Researcher: The target is an archaeal PRC-barrel domain-containing protein.

Target sequence: MRAELTSLFGLNIYTNNGVYVGKLQDLVIDVEEQKVTGLAVSDINRELFDISSRGIIIPYRWVITAADIIIIRDVIQRYKKRKED

Starting minibinder: SRLEELLIDANVYHGVLEHNAAQGKINPRQIETIASLLERIIRTLERAIRNGDERLAREALRIAREVRKHTEKYYASFPEQAQRAANAMFRVAQ

The two are predicted to dock like this:
């Protein structure tokens, strides 16, 4: 249904391995292409993201499912597993 | 595939339960059996997919029914996101 964008806001985001990522706060669109390009995510899991910002932008291409729960590819887990080196 | 979808949904349901329990929104004692069954179905599904093993796939579906049975005991008390994760898993397992 056309009004479902507001029903997506506040949904939790998990990787396909079950790791909590954060909450959907907003969608990022490309006005020229009229496409959703990203998810603006708040309440981020600080164990995944060693950054000081309150939120992140996740590329929309990482999304596997955006229905009852937002599920994204575990690419974040892969980058986190690299040591500081 | 249906097995790969179930694996994702089982992982997510497990993660949702653990995250909400860590936040104090679910009693961790209530989910102990569910979490154990989810860990087992995840391992069984990984093996079934890797080996193309239909016997393990059927075993995973049997475990999914046990997960559903134990979920039903506490479902009404779960936060909405946990209910949604359970529903997603059980839709695929049918």
């Amino acid at each position: 249904m056309r009004a479902e964008l507001t029903s997506l806001f506040g949904l939790n985001i998990y990787t396909n391995n079950g790791v909590y990522v954060g909450k959907l706060q907003d969608l990022v669109i490309d006005v020229e292409e009229q496409k959703v390009t990203g998810l603006a995510v708040s309440d981020i899991n600080r164990e995944l993201f060693d950054i000081s910002s309150r939120g992140i932008i996740i590329p929309y291409r990482w999304v596997i499912t955006a229905a009852d729960i937002i599920i994204i590819r575990d690419v974040i887990q892969r980058y986190k597993k690299r040591k500081e080196d | 595939s249906r097995l790969e979808e179930l694996l994702i949904d089982a992982n997510v349901y497990h993660g949702v339960l653990e995250h909400n329990a860590a936040q104090g929104k679910i009693n961790p004692r209530q989910i102990e059996t569910i979490a154990s069954l989810l860990e087992r179905i995840i391992r069984t599904l990984e093996r079934a997919i890797r080996n193309g093993d239909e016997r393990l796939a059927r075993e995973a579906l049997r475990i999914a029914r046990e997960v559903r049975k134990h979920t039903e005991k506490y479902y009404a008390s779960f936060p909405e996101q946990a209910q949604r994760a359970a529903n997603a898993m059980f839709r695929v397992a049918q």

Modeller: Every complex is a computed model, so structures and binding outcomes alike are predicted, not measured.

Researcher: In binder helix 4, Ala88 only grazes the target's Asp68. What does A88M do?

Modeller: Predicted affinity is higher, and this mutant becomes the working design. Met88 reaches target Ile69, as does binder Arg84 now. The longer, flexible side chain probably covers hydrophobic surface that alanine leaves open.

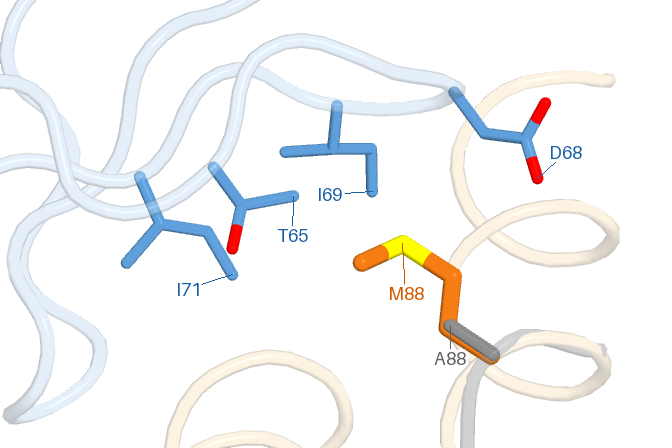
A88M, with the old side chain gray, the new one orange, and target Thr65, Asp68, Ile69 and Ile71 blue. Only one of the repeated predictions is pictured each time, with dashes for its possible hydrogen bonds; the description keeps to bonds found in a majority of the models.

Researcher: On the same helix, Arg91 forms a salt bridge with target Asp68. What about R91E?

Modeller: The prediction is about level, so Arg91 stays. Glu91 makes no lasting target contact, which suggests the bridge contributes little.

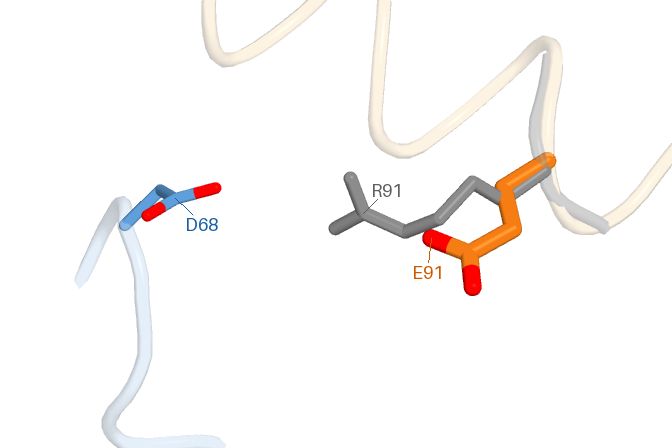
R91E beside target Asp68.

Researcher: Asn11, in binder helix 1, rests against target Asn17. How does N11E fare?

Modeller: It comes out far behind in the prediction. Glu11 still meets Asn17, while binder Arg84 loses target Ile69. A negative charge may be poorly accommodated here, though the contacts hardly explain so large a drop.

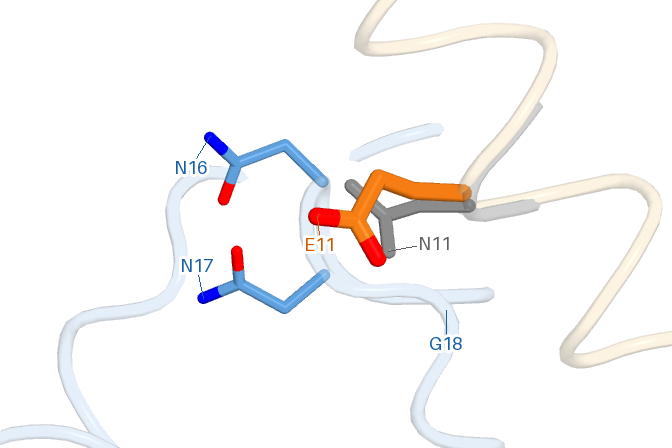
N11E with target Asn16, Asn17 and Gly18.

Researcher: Further along helix 1, Val16 lies against target Tyr14. And V16K?

Modeller: Predicted affinity is far lower. The mutant has no reliable placement on the target, so its contacts are unknown. A long, charged side chain may fit badly against that aromatic ring.

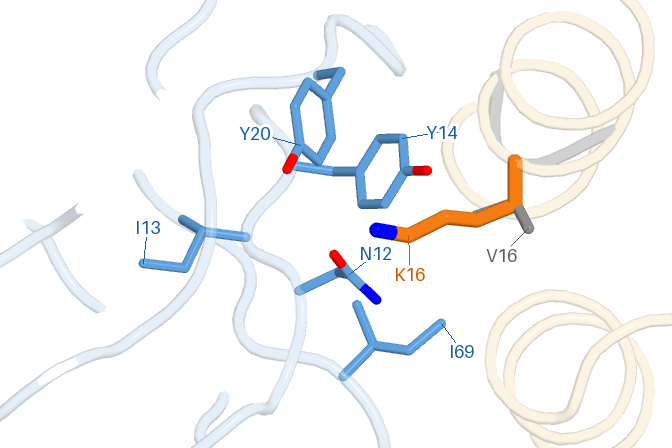
V16K laid onto the earlier design's pose, near target Asn12, Tyr14, Tyr20 and Ile69.

Researcher: Asp9, also in helix 1, just brushes target Ile71. What happens with D9L?

Modeller: This one comes out ahead in the prediction and joins the working design. Leu9 touches Ile71 just as lightly, and binder Arg91 loses its bridge to target Asp68. No new contact explains the gain, but removing a charge beside a hydrophobic patch may help.

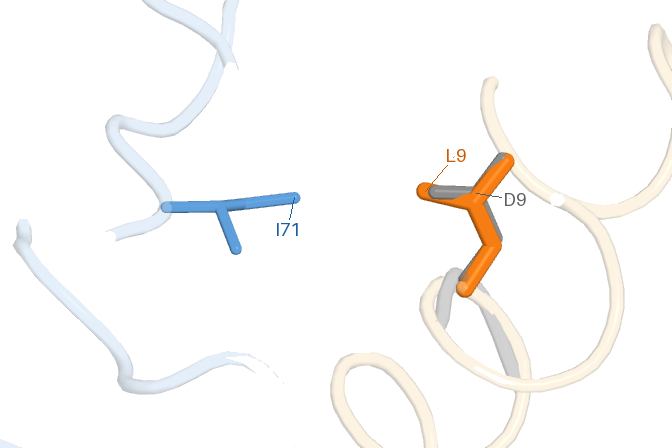
D9L beside target Ile71.

Researcher: Binder Met88 sits against target Ile69. What does M88R give?

Modeller: About the same predicted affinity, so Met88 remains. Arg88 forms a salt bridge with target Asp68 and hydrogen bonds to Thr65 and the Ile69 backbone, while binder Val12 loses Ile69. The polar gains seem to offset the lost hydrophobic packing.

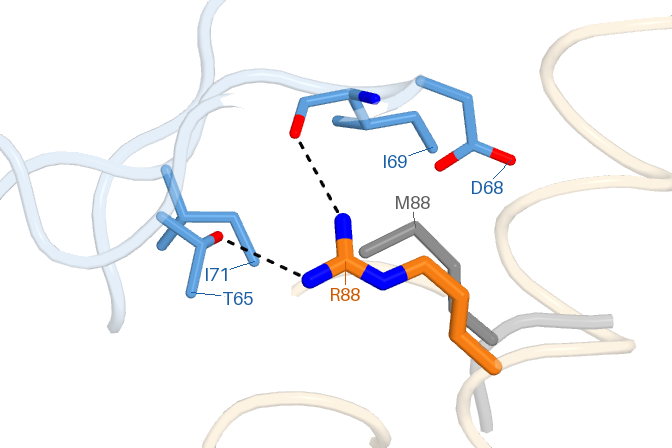
M88R among target Thr65, Asp68, Ile69 and Ile71.

Researcher: Back at binder Val16, against target Tyr14, how about V16A?

Modeller: The prediction hardly moves, and valine is kept. Alanine still contacts Tyr14, so a small nonpolar side chain appears sufficient.

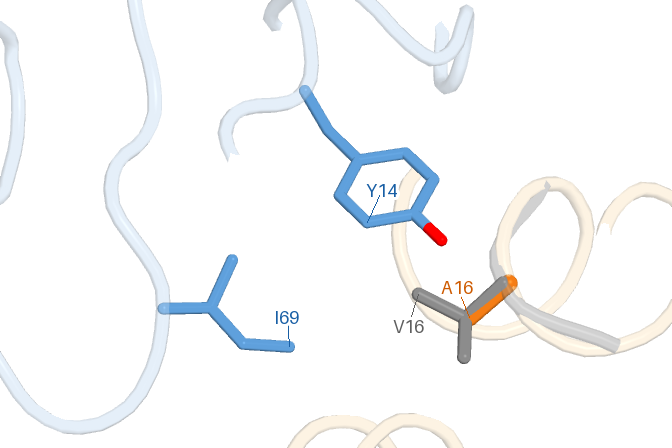
V16A with target Tyr14 and Ile69.

Researcher: Gln81, in binder helix 4, leans on target Asn12. What does Q81D do?

Modeller: It lowers predicted affinity. Asp81 gains a hydrogen bond to Asn12, but binder Met88 loses target Ile69. Bonding through a shorter side chain may shift the helix at the expense of packing.

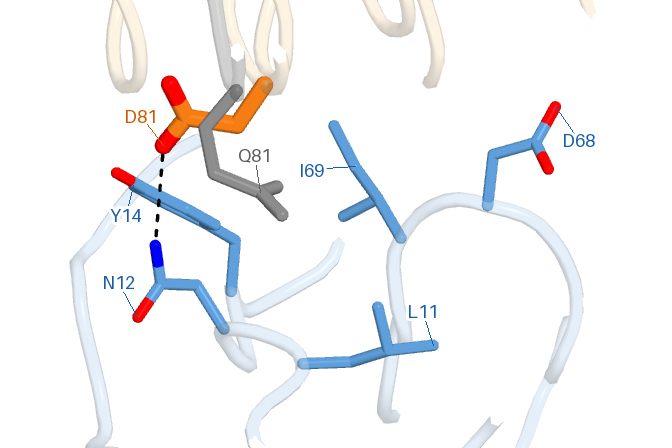
Q81D near target Asn12, Tyr14, Asp68 and Ile69.

Researcher: And M88F, where the binder's methionine meets target Ile69?

Modeller: That mutant falls far behind in the prediction. Phe88 contacts Ile69, but binder Val12 no longer does. Arginine costs that same contact without a penalty, so the rigid ring's shape is the likelier problem.

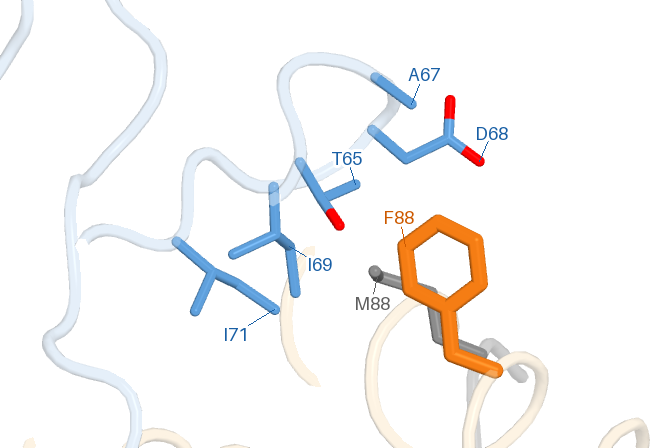
M88F among target Thr65, Ala67, Asp68, Ile69 and Ile71.

Researcher: Asn20, in binder helix 1, skims target Tyr14. What comes of N20H?

Modeller: Predicted affinity is lower. His20 makes only glancing contact with target Asn12 and Tyr14, which leaves the cause unclear.

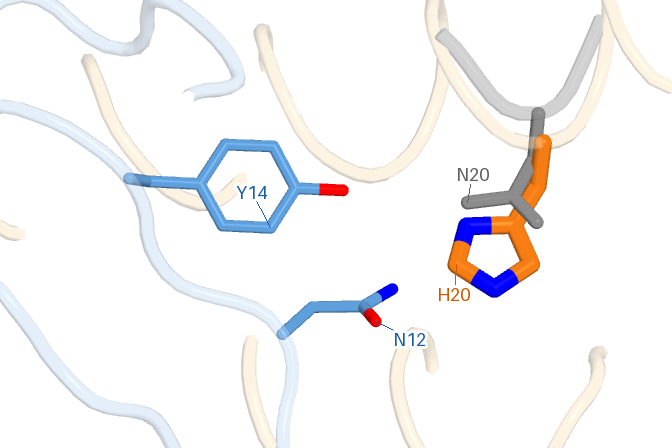
N20H beside target Asn12 and Tyr14.

Researcher: Binder Gln81 still rests on target Asn12. How does Q81E compare?

Modeller: Predicted affinity is higher, and the mutation is carried forward. Glu81 hydrogen bonds to target Asn12 and Tyr14 and nestles against both and Ile69, although binder Arg84 loses Ile69. With the same charge as aspartate and an extra methylene, glutamate probably has the reach to place its carboxylate well.

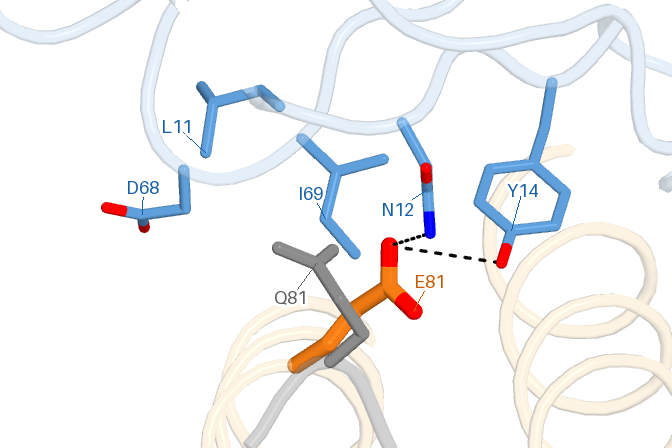
Q81E near target Asn12, Tyr14, Asp68 and Ile69.

Researcher: Val12, in binder helix 1, sits against target Ile69 and Ile71. What about V12Y?

Modeller: The prediction puts it far behind the working design. Tyr12 keeps both and adds target Tyr14, but binder Ile8 loses target Asn16 and Ile71, and binder Glu81 loses Ile69. The large ring probably wedges its neighbours away from the target.

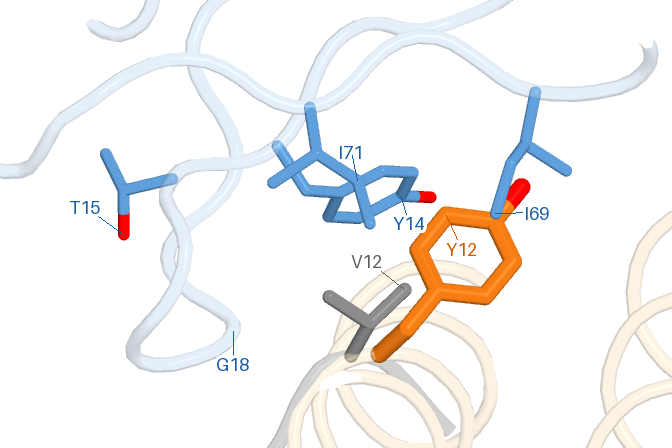
V12Y with target Tyr14, Thr15, Ile69 and Ile71.

Researcher: And V12A, against those same target isoleucines?

Modeller: Predicted affinity is lower, so Val12 stays. Ala12 retains only Ile71, and binder Glu81 again loses Ile69. Alanine seems to underfill a space that tyrosine overfills.

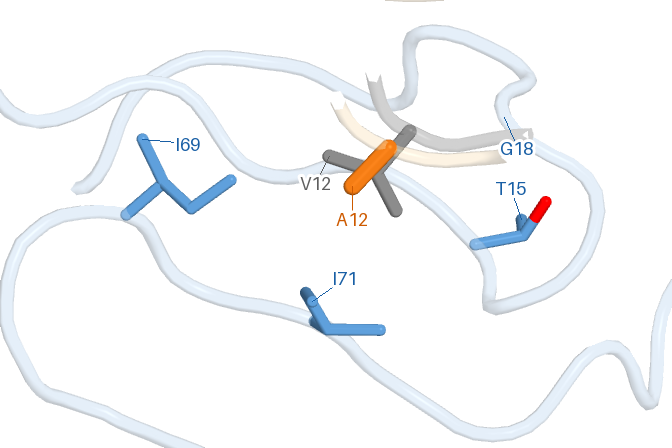
V12A with target Thr15, Gly18, Ile69 and Ile71.

Researcher: Val67, in binder helix 3, has no consistent contact with the target. What does V67I change?

Modeller: Very little in the prediction, and it is not kept. Ile67 does not engage the target either, presumably because it lies away from the interface.

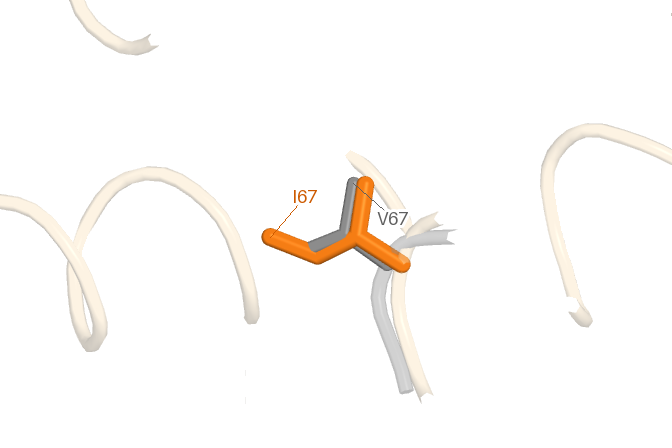
V67I, with no target residue close enough to draw.

Researcher: Binder Glu81 bonds to target Asn12 and Tyr14 and touches Ile69. How does E81H do?

Modeller: It comes out behind in the prediction. His81 keeps the Asn12 bond but loses Tyr14 and Ile69, and binder Arg84 loses its hydrogen bond to the backbone of target Asp68. As with aspartate, bonding to Asn12 alone appears insufficient.

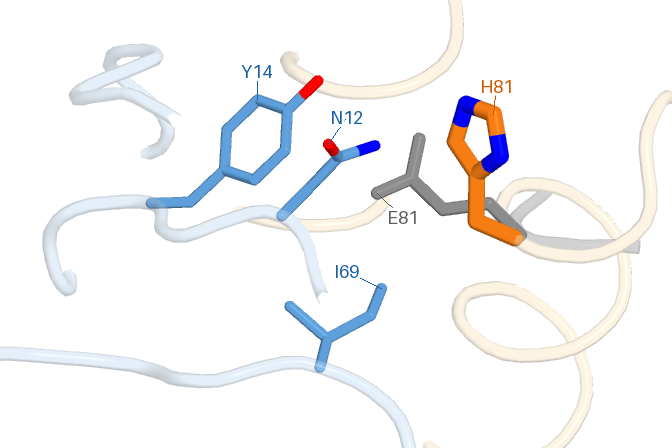
E81H near target Asn12, Tyr14 and Ile69.

Researcher: Ala57, in binder helix 3, makes no lasting target contact. And A57V?

Modeller: Predicted affinity is essentially unchanged, so alanine remains. Val57 also finds no target partner, which likely explains the tie.

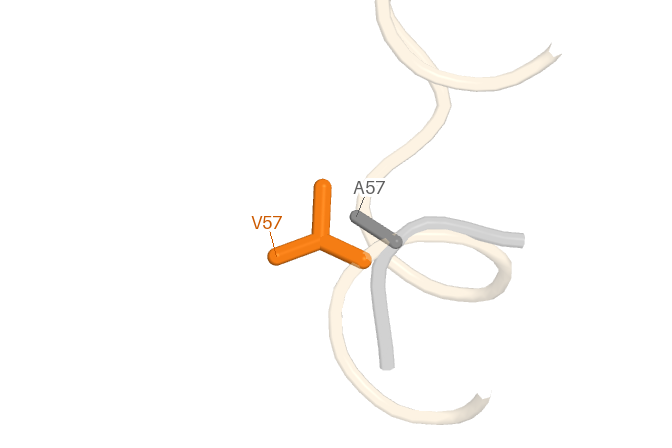
A57V, with no target residue near enough to show.

Researcher: Which design is best overall?

Modeller: The working design carrying D9L, Q81E and A88M. Its predicted affinity is far higher than that of the starting design, and its interface is modelled with confidence.

Final sequence: SRLEELLILANVYHGVLEHNAAQGKINPRQIETIASLLERIIRTLERAIRNGDERLAREALRIAREVRKHTEKYYASFPEEAQRAANMMFRVAQ

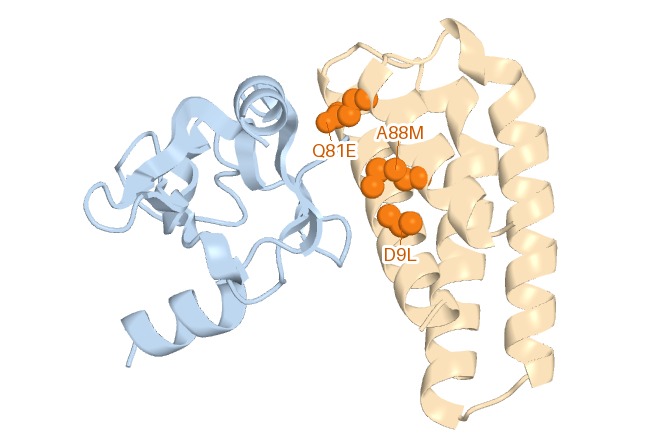
The whole final complex, with the target pale blue, the binder pale orange, and side chains that differ from the start as orange spheres.

Researcher: What does this target want from a binder?

Modeller: The predictions favor helices 1 and 4 fitting closely over the target's Tyr14, Ile69 and Ile71. On binder helix 1, position 12 does best with valine against the isoleucines, and position 16 with a small nonpolar residue against Tyr14. Leucine is preferred to aspartate at 9, and neutral asparagine to glutamate at 11, beside target Asn17. Binder Ile8 meets target Asn16 and Ile71, and binder His19 meets target Tyr14 and Tyr20, though no mutant tests either position.

On helix 4, the predictions favor glutamate at 81, reaching target Asn12 and Tyr14, and a long, flexible side chain at 88, either methionine or arginine. Binder Arg84 bonds to the backbone of target Asp68. Binder Arg91 bridges to Asp68 in the final model but seems dispensable.

They argue against aromatic bulk at binder positions 12 and 88, alanine at either, glutamate at 11, lysine at 16, histidine at 20, and aspartate or histidine at 81. The conservative mutations in helix 3 offer no predicted gain.